# A nanobody at the strand and helix of a VOC family protein

A phenylalanine on a β-strand marked this site on a VOC family protein from Eubacteriales, offering a binder both an aromatic ring to lean against and a backbone to pair with. All structures and binding effects described here were predicted by computation, and none was measured in a laboratory.

Target: MHFNWCTLHVSNLEASVKFYEEIVGLSIDRHYFSGPDKEIIFMGTGETKLELIYQKDQNEISMGKDISIGFETESLEKLMELLKEKEIPVTGGPIQPNPSIRFIYVKDPDGLSVQFAEHIA

Starting nanobody: QVQLVESGGGVVQPGRSLRLSCAASGSLDRFVEYGWYRQAPGKQRELVASIRRISGKTNYADSVKGRFTISRDNSKNTMYLQMNSLKPEDTAVYYCYAISGYETPYGEVVEYDYWGQGTQVTVSS

Computed backbone of the complex, before any changes:
Amino acid sequence: MHFNWCTLHVSNLEASVKFYEEIVGLSIDRHYFSGPDKEIIFMGTGETKLELIYQKDQNEISMGKDISIGFETESLEKLMELLKEKEIPVTGGPIQPNPSIRFIYVKDPDGLSVQFAEHIA
Amino acid sequence: QVQLVESGGGVVQPGRSLRLSCAASGSLDRFVEYGWYRQAPGKQRELVASIRRISGKTNYADSVKGRFTISRDNSKNTMYLQMNSLKPEDTAVYYCYAISGYETPYGEVVEYDYWGQGTQVTVSS
């Protein structure tokens, strides 16, 4: 078994794509429609993709409070400057639980908690 | 079935501007990518400008960067190519294109390309 993708149902596909492209650094892998009411984008170049699904007339999204997704960043400092420029609040951290890692949390456009971790060598 | 119809071509002097239009018979929201190709006599079609609908990410041929701008008007289902500072080497038939991807009933994703018939642009003194 492989961890192929995580699916997010999103209220605004443009906003979600902007966040995952500009903040996370993912690129669009696949982009297509499934019937008249559903638009699907897979993002990322790695083994595991992020799938974004927009469904017409589904504008109320509840991501839940007990889930997060994590990404590795090369520089938390550069990321935090970008977040400030984009006016995206840091909702958790910076937290450094040990000498080898520190991380922050932000919310994506639909309120999903997204962790950014930097491994410190 | 979506049809694309170009307009706005013509003969102009070097240094002048033209705006090409591409009217779609349906909503532009059903495309994932669209833009413009051109083909000069005896040459292969080359990309001029493209835009991904959702991300807004653009791509321009090096020969047109800073001179050409792709844009759209969703209320008219029309895309545009603003061509400034035209040069003789811009002489070509210009084609608008669009790409859609659709999931089949069998779960396959099929990509469809849509092309206009072309409009001639001639830059000559």
């Amino acid at each position: 078994m492989h961890f192929n993708w995580c699916t997010l149902h999103v209220s605004n596909l443009e906003a979600s794509v902007k966040f995952y492209e500009e903040i996370v650094g993912l690129s669009i892998d696949r982009h297509y429609f499934s019937g008249p009411d559903k638009e699907i984008i897979f993002m990322g170049t790695g083994e595991t993709k992020l799938e974004l699904i927009y469904q017409k007339d589904q504008n109320e999204i509840s991501m839940g409070k007990d889930i997060s997704i994590g990404f590795e960043t090369e520089s938390l400092e550069k990321l935090m400057e970008l977040l400030k420029e984009k006016e995206i609040p840091v909702t958790g951290g910076p937290i450094q639980p040990n000498p080898s890692i520190r991380f922050i949390y932000v919310k994506d456009p639909d309120g999903l908690s997204v962790q950014f971790a930097e491994h410190i060598a | 079935q979506v049809q694309l119809v170009e307009s706005g071509g013509g003969v102009v002097q070097p240094g002048r501007s033209l705006r090409l239009s591409c009217a779609a018979s349906g909503s532009l929201d059903r495309f994932v990518e669209y833009g413009w190709y051109r083909q000069a006599p005896g040459k292969q079609r080359e990309l001029v400008a493209s835009i991904r609908r959702i991300s807004g990410k653009t791509n321009y041929a090096d020969s047109v960067k800073g001179r050409f701008t792709i844009s759209r008007d969703n209320s008219k289902n029309t895309m545009y190519l603003q061509m400034n500072s035209l040069k003789p080497e811009d002489t070509a038939v210009y084609y608008c294109y669009a790409i859609s991807g659709y999931e089949t009933p069998y779960g396959e994703v099929v990509e469809y390309d849509y092309w206009g018939q072309g409009t001639q642009v001639t830059v000559s003194s």

Residues are numbered sequentially along each chain, without an antibody numbering scheme. Every mutation was in the nanobody, and each round was compared with the working design, the best one up to that point.

## CDR3 beside the phenylalanine

Round 1 made Y102E in CDR3, and the predicted effect was positive. The tyrosine had rested against target F33, whereas the glutamate only grazed target Y32 and F33. Reduced contact did not explain the gain, though a charged side chain may have suited a position partly open to water. Y102E entered the working design.

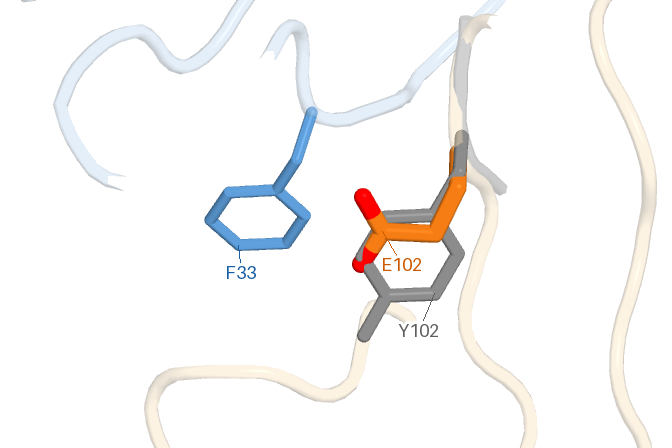
Y102E beside target F33, with the old side chain gray, the new one orange and target residues blue. These views use one predicted model apiece and draw its polar contacts as dashes; the text goes by what most predictions agree on, which may be fewer bonds.

## CDR2 and the hydrophobic patch

Round 2 combined R30G in CDR1 with R53P and I54L in CDR2, for a strongly negative predicted effect. Binder R30 had lain against target F33, R53 had formed a salt bridge with target E39, and I54 had nestled among target L13, E14, V17, H31 and I41. The variant could not be placed confidently on the target. Losing two arginine side chains, constraining the loop with proline or reshaping the hydrophobic contact could each have contributed.

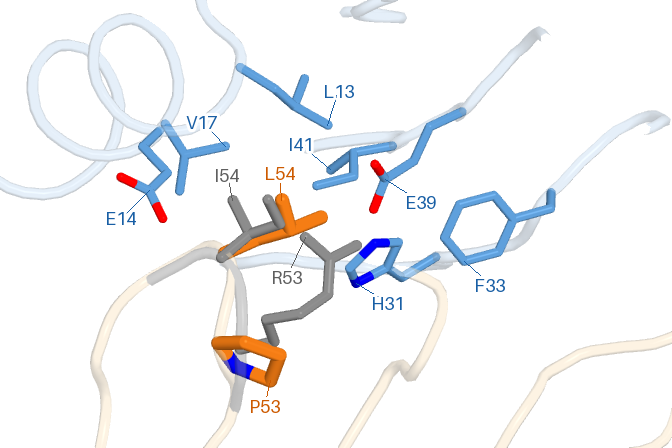
I54L and R53P, overlaid on the earlier design's pose, near target L13, V17, H31, E39 and I41.

In round 3, R53Y alone had a negative predicted effect. Tyrosine found no lasting contact in place of the salt bridge to target E39, and the bridge from binder K57 to target E21 also disappeared. New contacts, from binder R52 to target I28 and binder V109 to target R30, apparently could not compensate for the lost charge pairs.

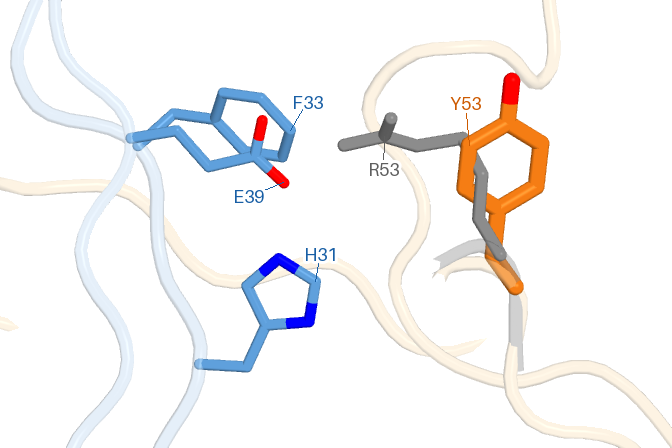
R53Y near target H31, F33 and E39.

## The strand backbone and the adjoining helix

Round 4 paired S100A with G101H in CDR3. The predicted effect was positive, and both were kept. Position 100 made no stable contact with either side chain. G101 had offered only a backbone hydrogen bond to target F33; histidine preserved it, leaned on target Y32 and hydrogen-bonded to the backbone of target H31. Binder R30 also gained a hydrogen bond to the backbone of target P36. A ring able both to pack and to hydrogen-bond plausibly suited this strand, although neither mutation was tested alone.

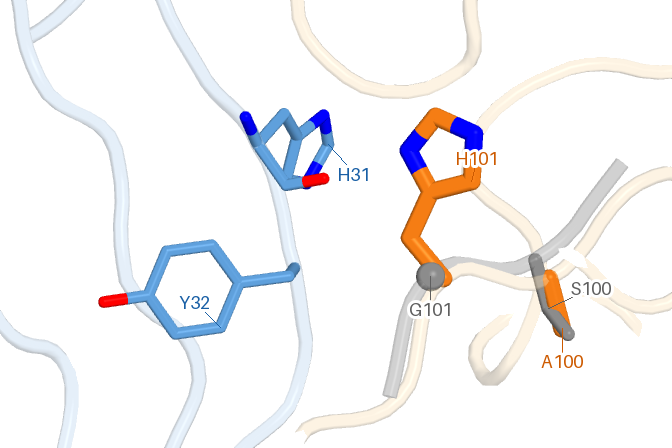
G101H and S100A with target H31 and Y32.

Round 5 brought D29Y, I54Y and E103M, with a strongly negative predicted effect. D29 in CDR1 had only brushed target F33, but I54 had occupied the hydrophobic patch. E103 in CDR3 had lain along target Y32 and S34, hydrogen-bonding to S34 and pairing backbones with F33. No reliable pose emerged. Tyrosine may have crowded the patch, and methionine lacked glutamate's hydrogen-bonding oxygens, but the causes could not be separated.

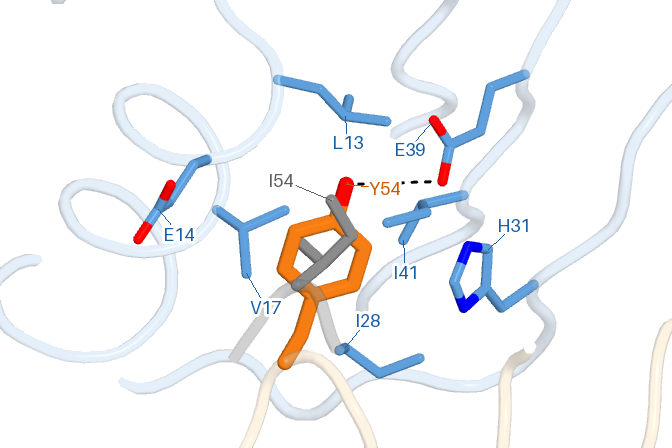
I54Y among target L13, E14, V17, I28, H31, E39 and I41.

For R52I and S55T in CDR2 with D113K in CDR3, round 6 returned a positive predicted effect. Positions 52 and 113 had no persistent target contact before or after. S55 had skimmed target E21 and I28, and threonine, with its extra methyl group, also just reached V17 on the helix. Such faint contacts left the gain largely unexplained. All three mutations were carried forward.

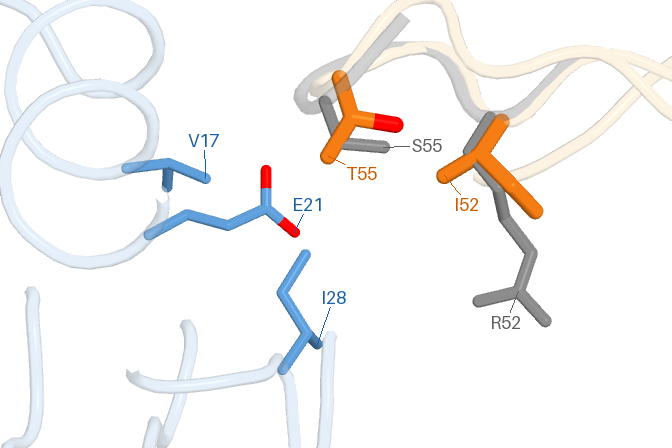
S55T and R52I with target V17, E21 and I28.

## The outer arc of CDR3

Round 7 tried T104N, whose predicted effect was neutral. Neither polar side chain held a contact with the target, and threonine stayed.

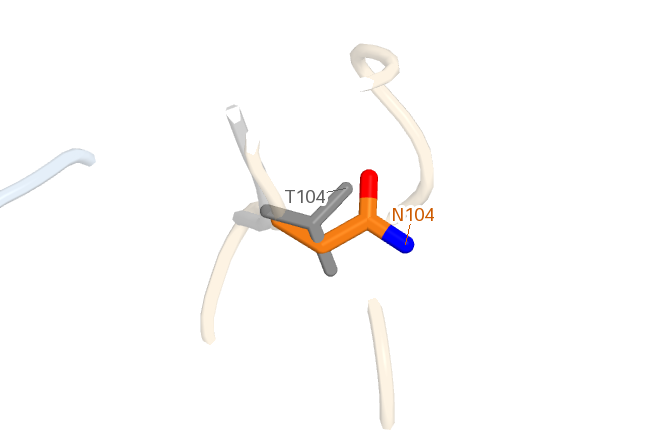
T104N, with no target residue close enough to draw.

Round 8 combined T104N with V110E, and the predicted effect was again neutral. Both positions remained off the interface, leaving the new carboxylate without a target partner.

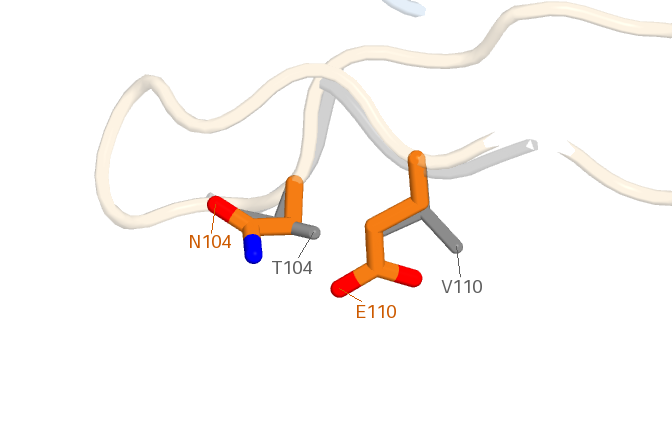
T104N and V110E, with no target residue nearby.

V110E alone, in round 9, also had a neutral predicted effect. Neither valine nor glutamate engaged the target, which probably explained the tolerance for such different chemistry.

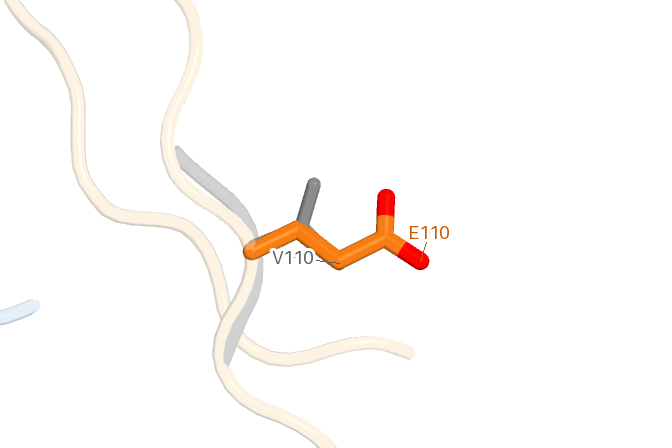
V110E, with no target residue within drawing range.

In round 10, P105E together with V110E gave a neutral predicted effect. Even two added negative charges created no steady target contact.

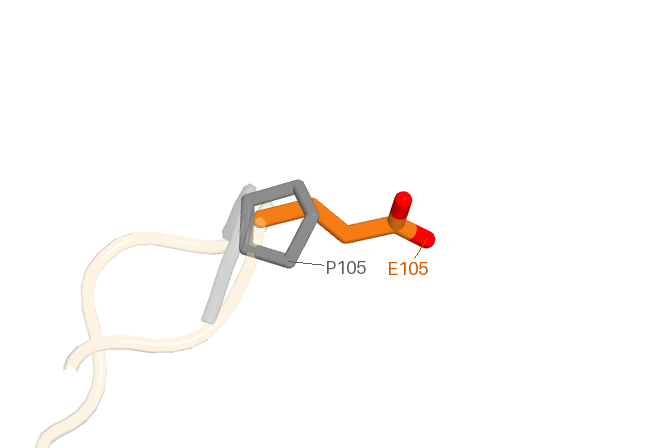
P105E, with no target residue nearby.

Round 11 isolated P105E, and its predicted effect was neutral too. Neither residue had a stable target partner, and the loop seemed not to need proline's rigidity. None of these outer-loop mutations was retained.

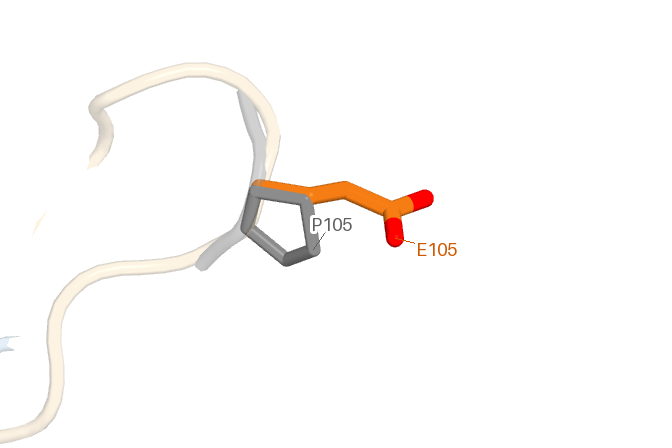
P105E, with no target residue close enough to show.

## The strand's side chains and their neighbours

Round 12 changed CDR3 with H101L, E103D and V109F, and the predicted effect was strongly negative. Leucine kept the contact with target Y32 and the backbone bond to F33, but its nonpolar side chain lost the hydrogen bond to target H31. Aspartate preserved glutamate's contacts despite its shorter reach. Phenylalanine, like V109, touched target Y32, and it extended to target R30. The missing hydrogen bond was one possible cause, as was strain from the other two mutations.

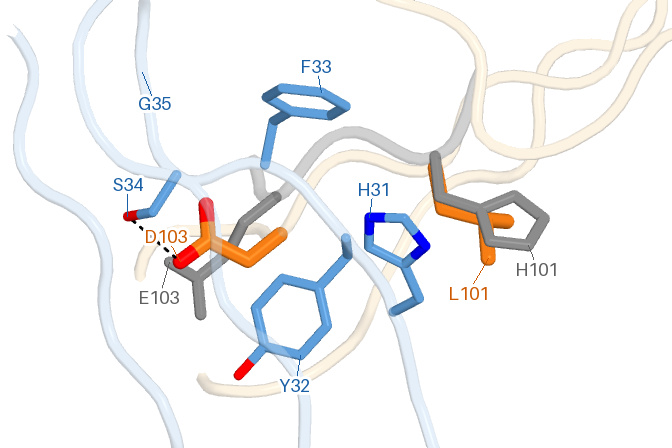
E103D and H101L along target H31, Y32, F33, S34 and G35.

The predicted effect of R53L, in round 13, was negative. Leucine gave up the salt bridge to target E39 and formed nothing lasting instead. With both tyrosine and leucine falling short here, arginine's charge and reach seemed to be what mattered.

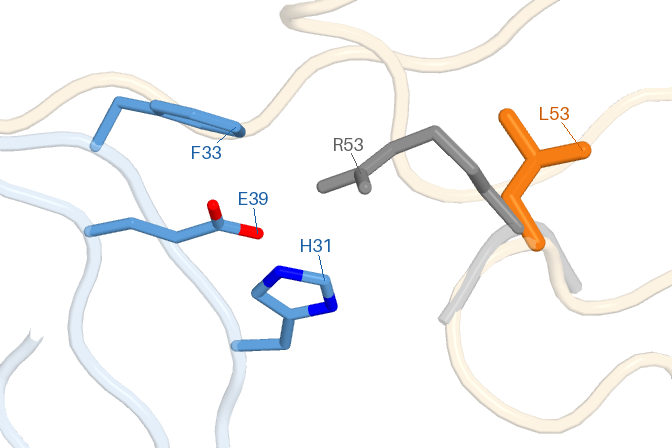
R53L near target H31, F33 and E39.

Round 14 joined V32T in CDR1 with I54L and H101Q, producing a strongly negative predicted effect. Threonine still met target H31, leucine still touched target L13, E14, H31 and I41, and binder T55 settled against target I28. Glutamine retained the Y32 contact and F33 backbone bond but, like leucine in round 12, lacked the hydrogen bond to target H31. That shared loss suggested a role for histidine, though added polarity at 32 or altered branching at 54 might also have hurt.

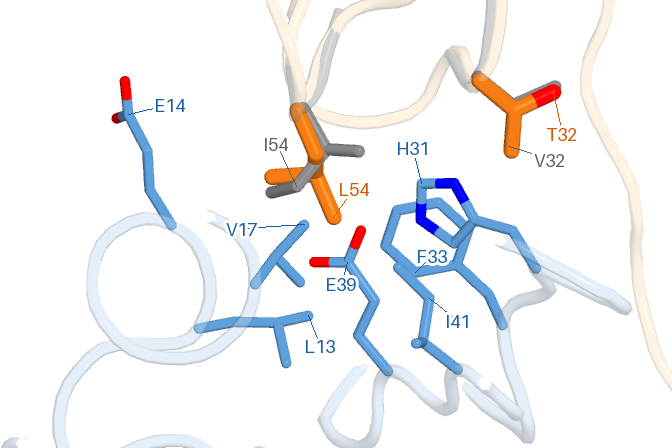
I54L and V32T near target L13, E14, V17, H31 and I41.

Round 15 restored the original tyrosine through E102Y, with a negative predicted effect. The ring again rested on target F33, which glutamate had scarcely reached. As in round 1, the closer contact accompanied the poorer outcome, for reasons the contacts did not reveal.

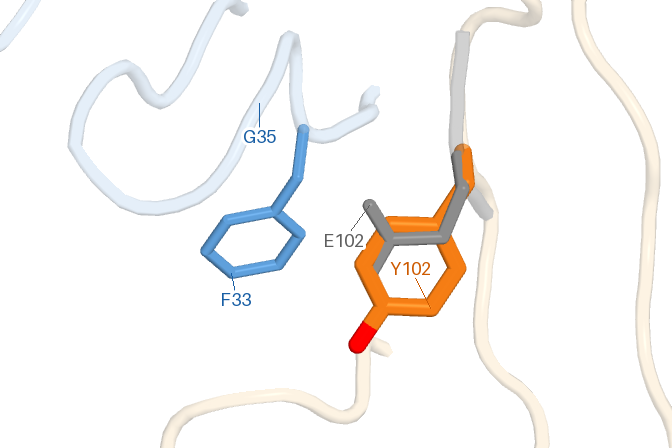
E102Y beside target F33 and G35.

## The assembled interface

The best design overall came from round 6 and carried R52I, S55T, S100A, G101H, Y102E and D113K. Its predicted effect relative to the start was strongly positive, and its interface was modelled with confidence.

Final nanobody: QVQLVESGGGVVQPGRSLRLSCAASGSLDRFVEYGWYRQAPGKQRELVASIIRITGKTNYADSVKGRFTISRDNSKNTMYLQMNSLKPEDTAVYYCYAIAHEETPYGEVVEYKYWGQGTQVTVSS

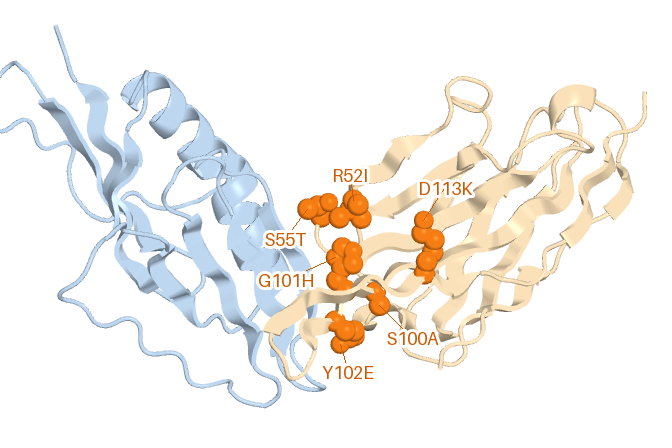
The final complex, with the target pale blue, the binder pale orange and side chains differing from the start as orange spheres.

The predictions favored CDR3 pairing backbones with target F33 through positions 101 and 103. Histidine at 101 added a hydrogen bond to target H31, glutamate at 103 bonded to target S34, and both joined binder V109 against target Y32. In CDR1, R30 covered target F33 and bonded to the G35 and P36 backbone, while V32 met target H31. In CDR2, the favored arrangement placed compact, hydrophobic I54 by target L13 and I41, with positively charged R53 and K57 facing target E39 and E21.

The predictions argued against tyrosine or leucine at 53, and against tyrosine in place of glutamate at 102. Replacing I54, H101 or E103 looked risky, although those losses always involved several mutations. Positions 104, 105 and 110 tolerated the polar substitutions tried but offered no predicted gain.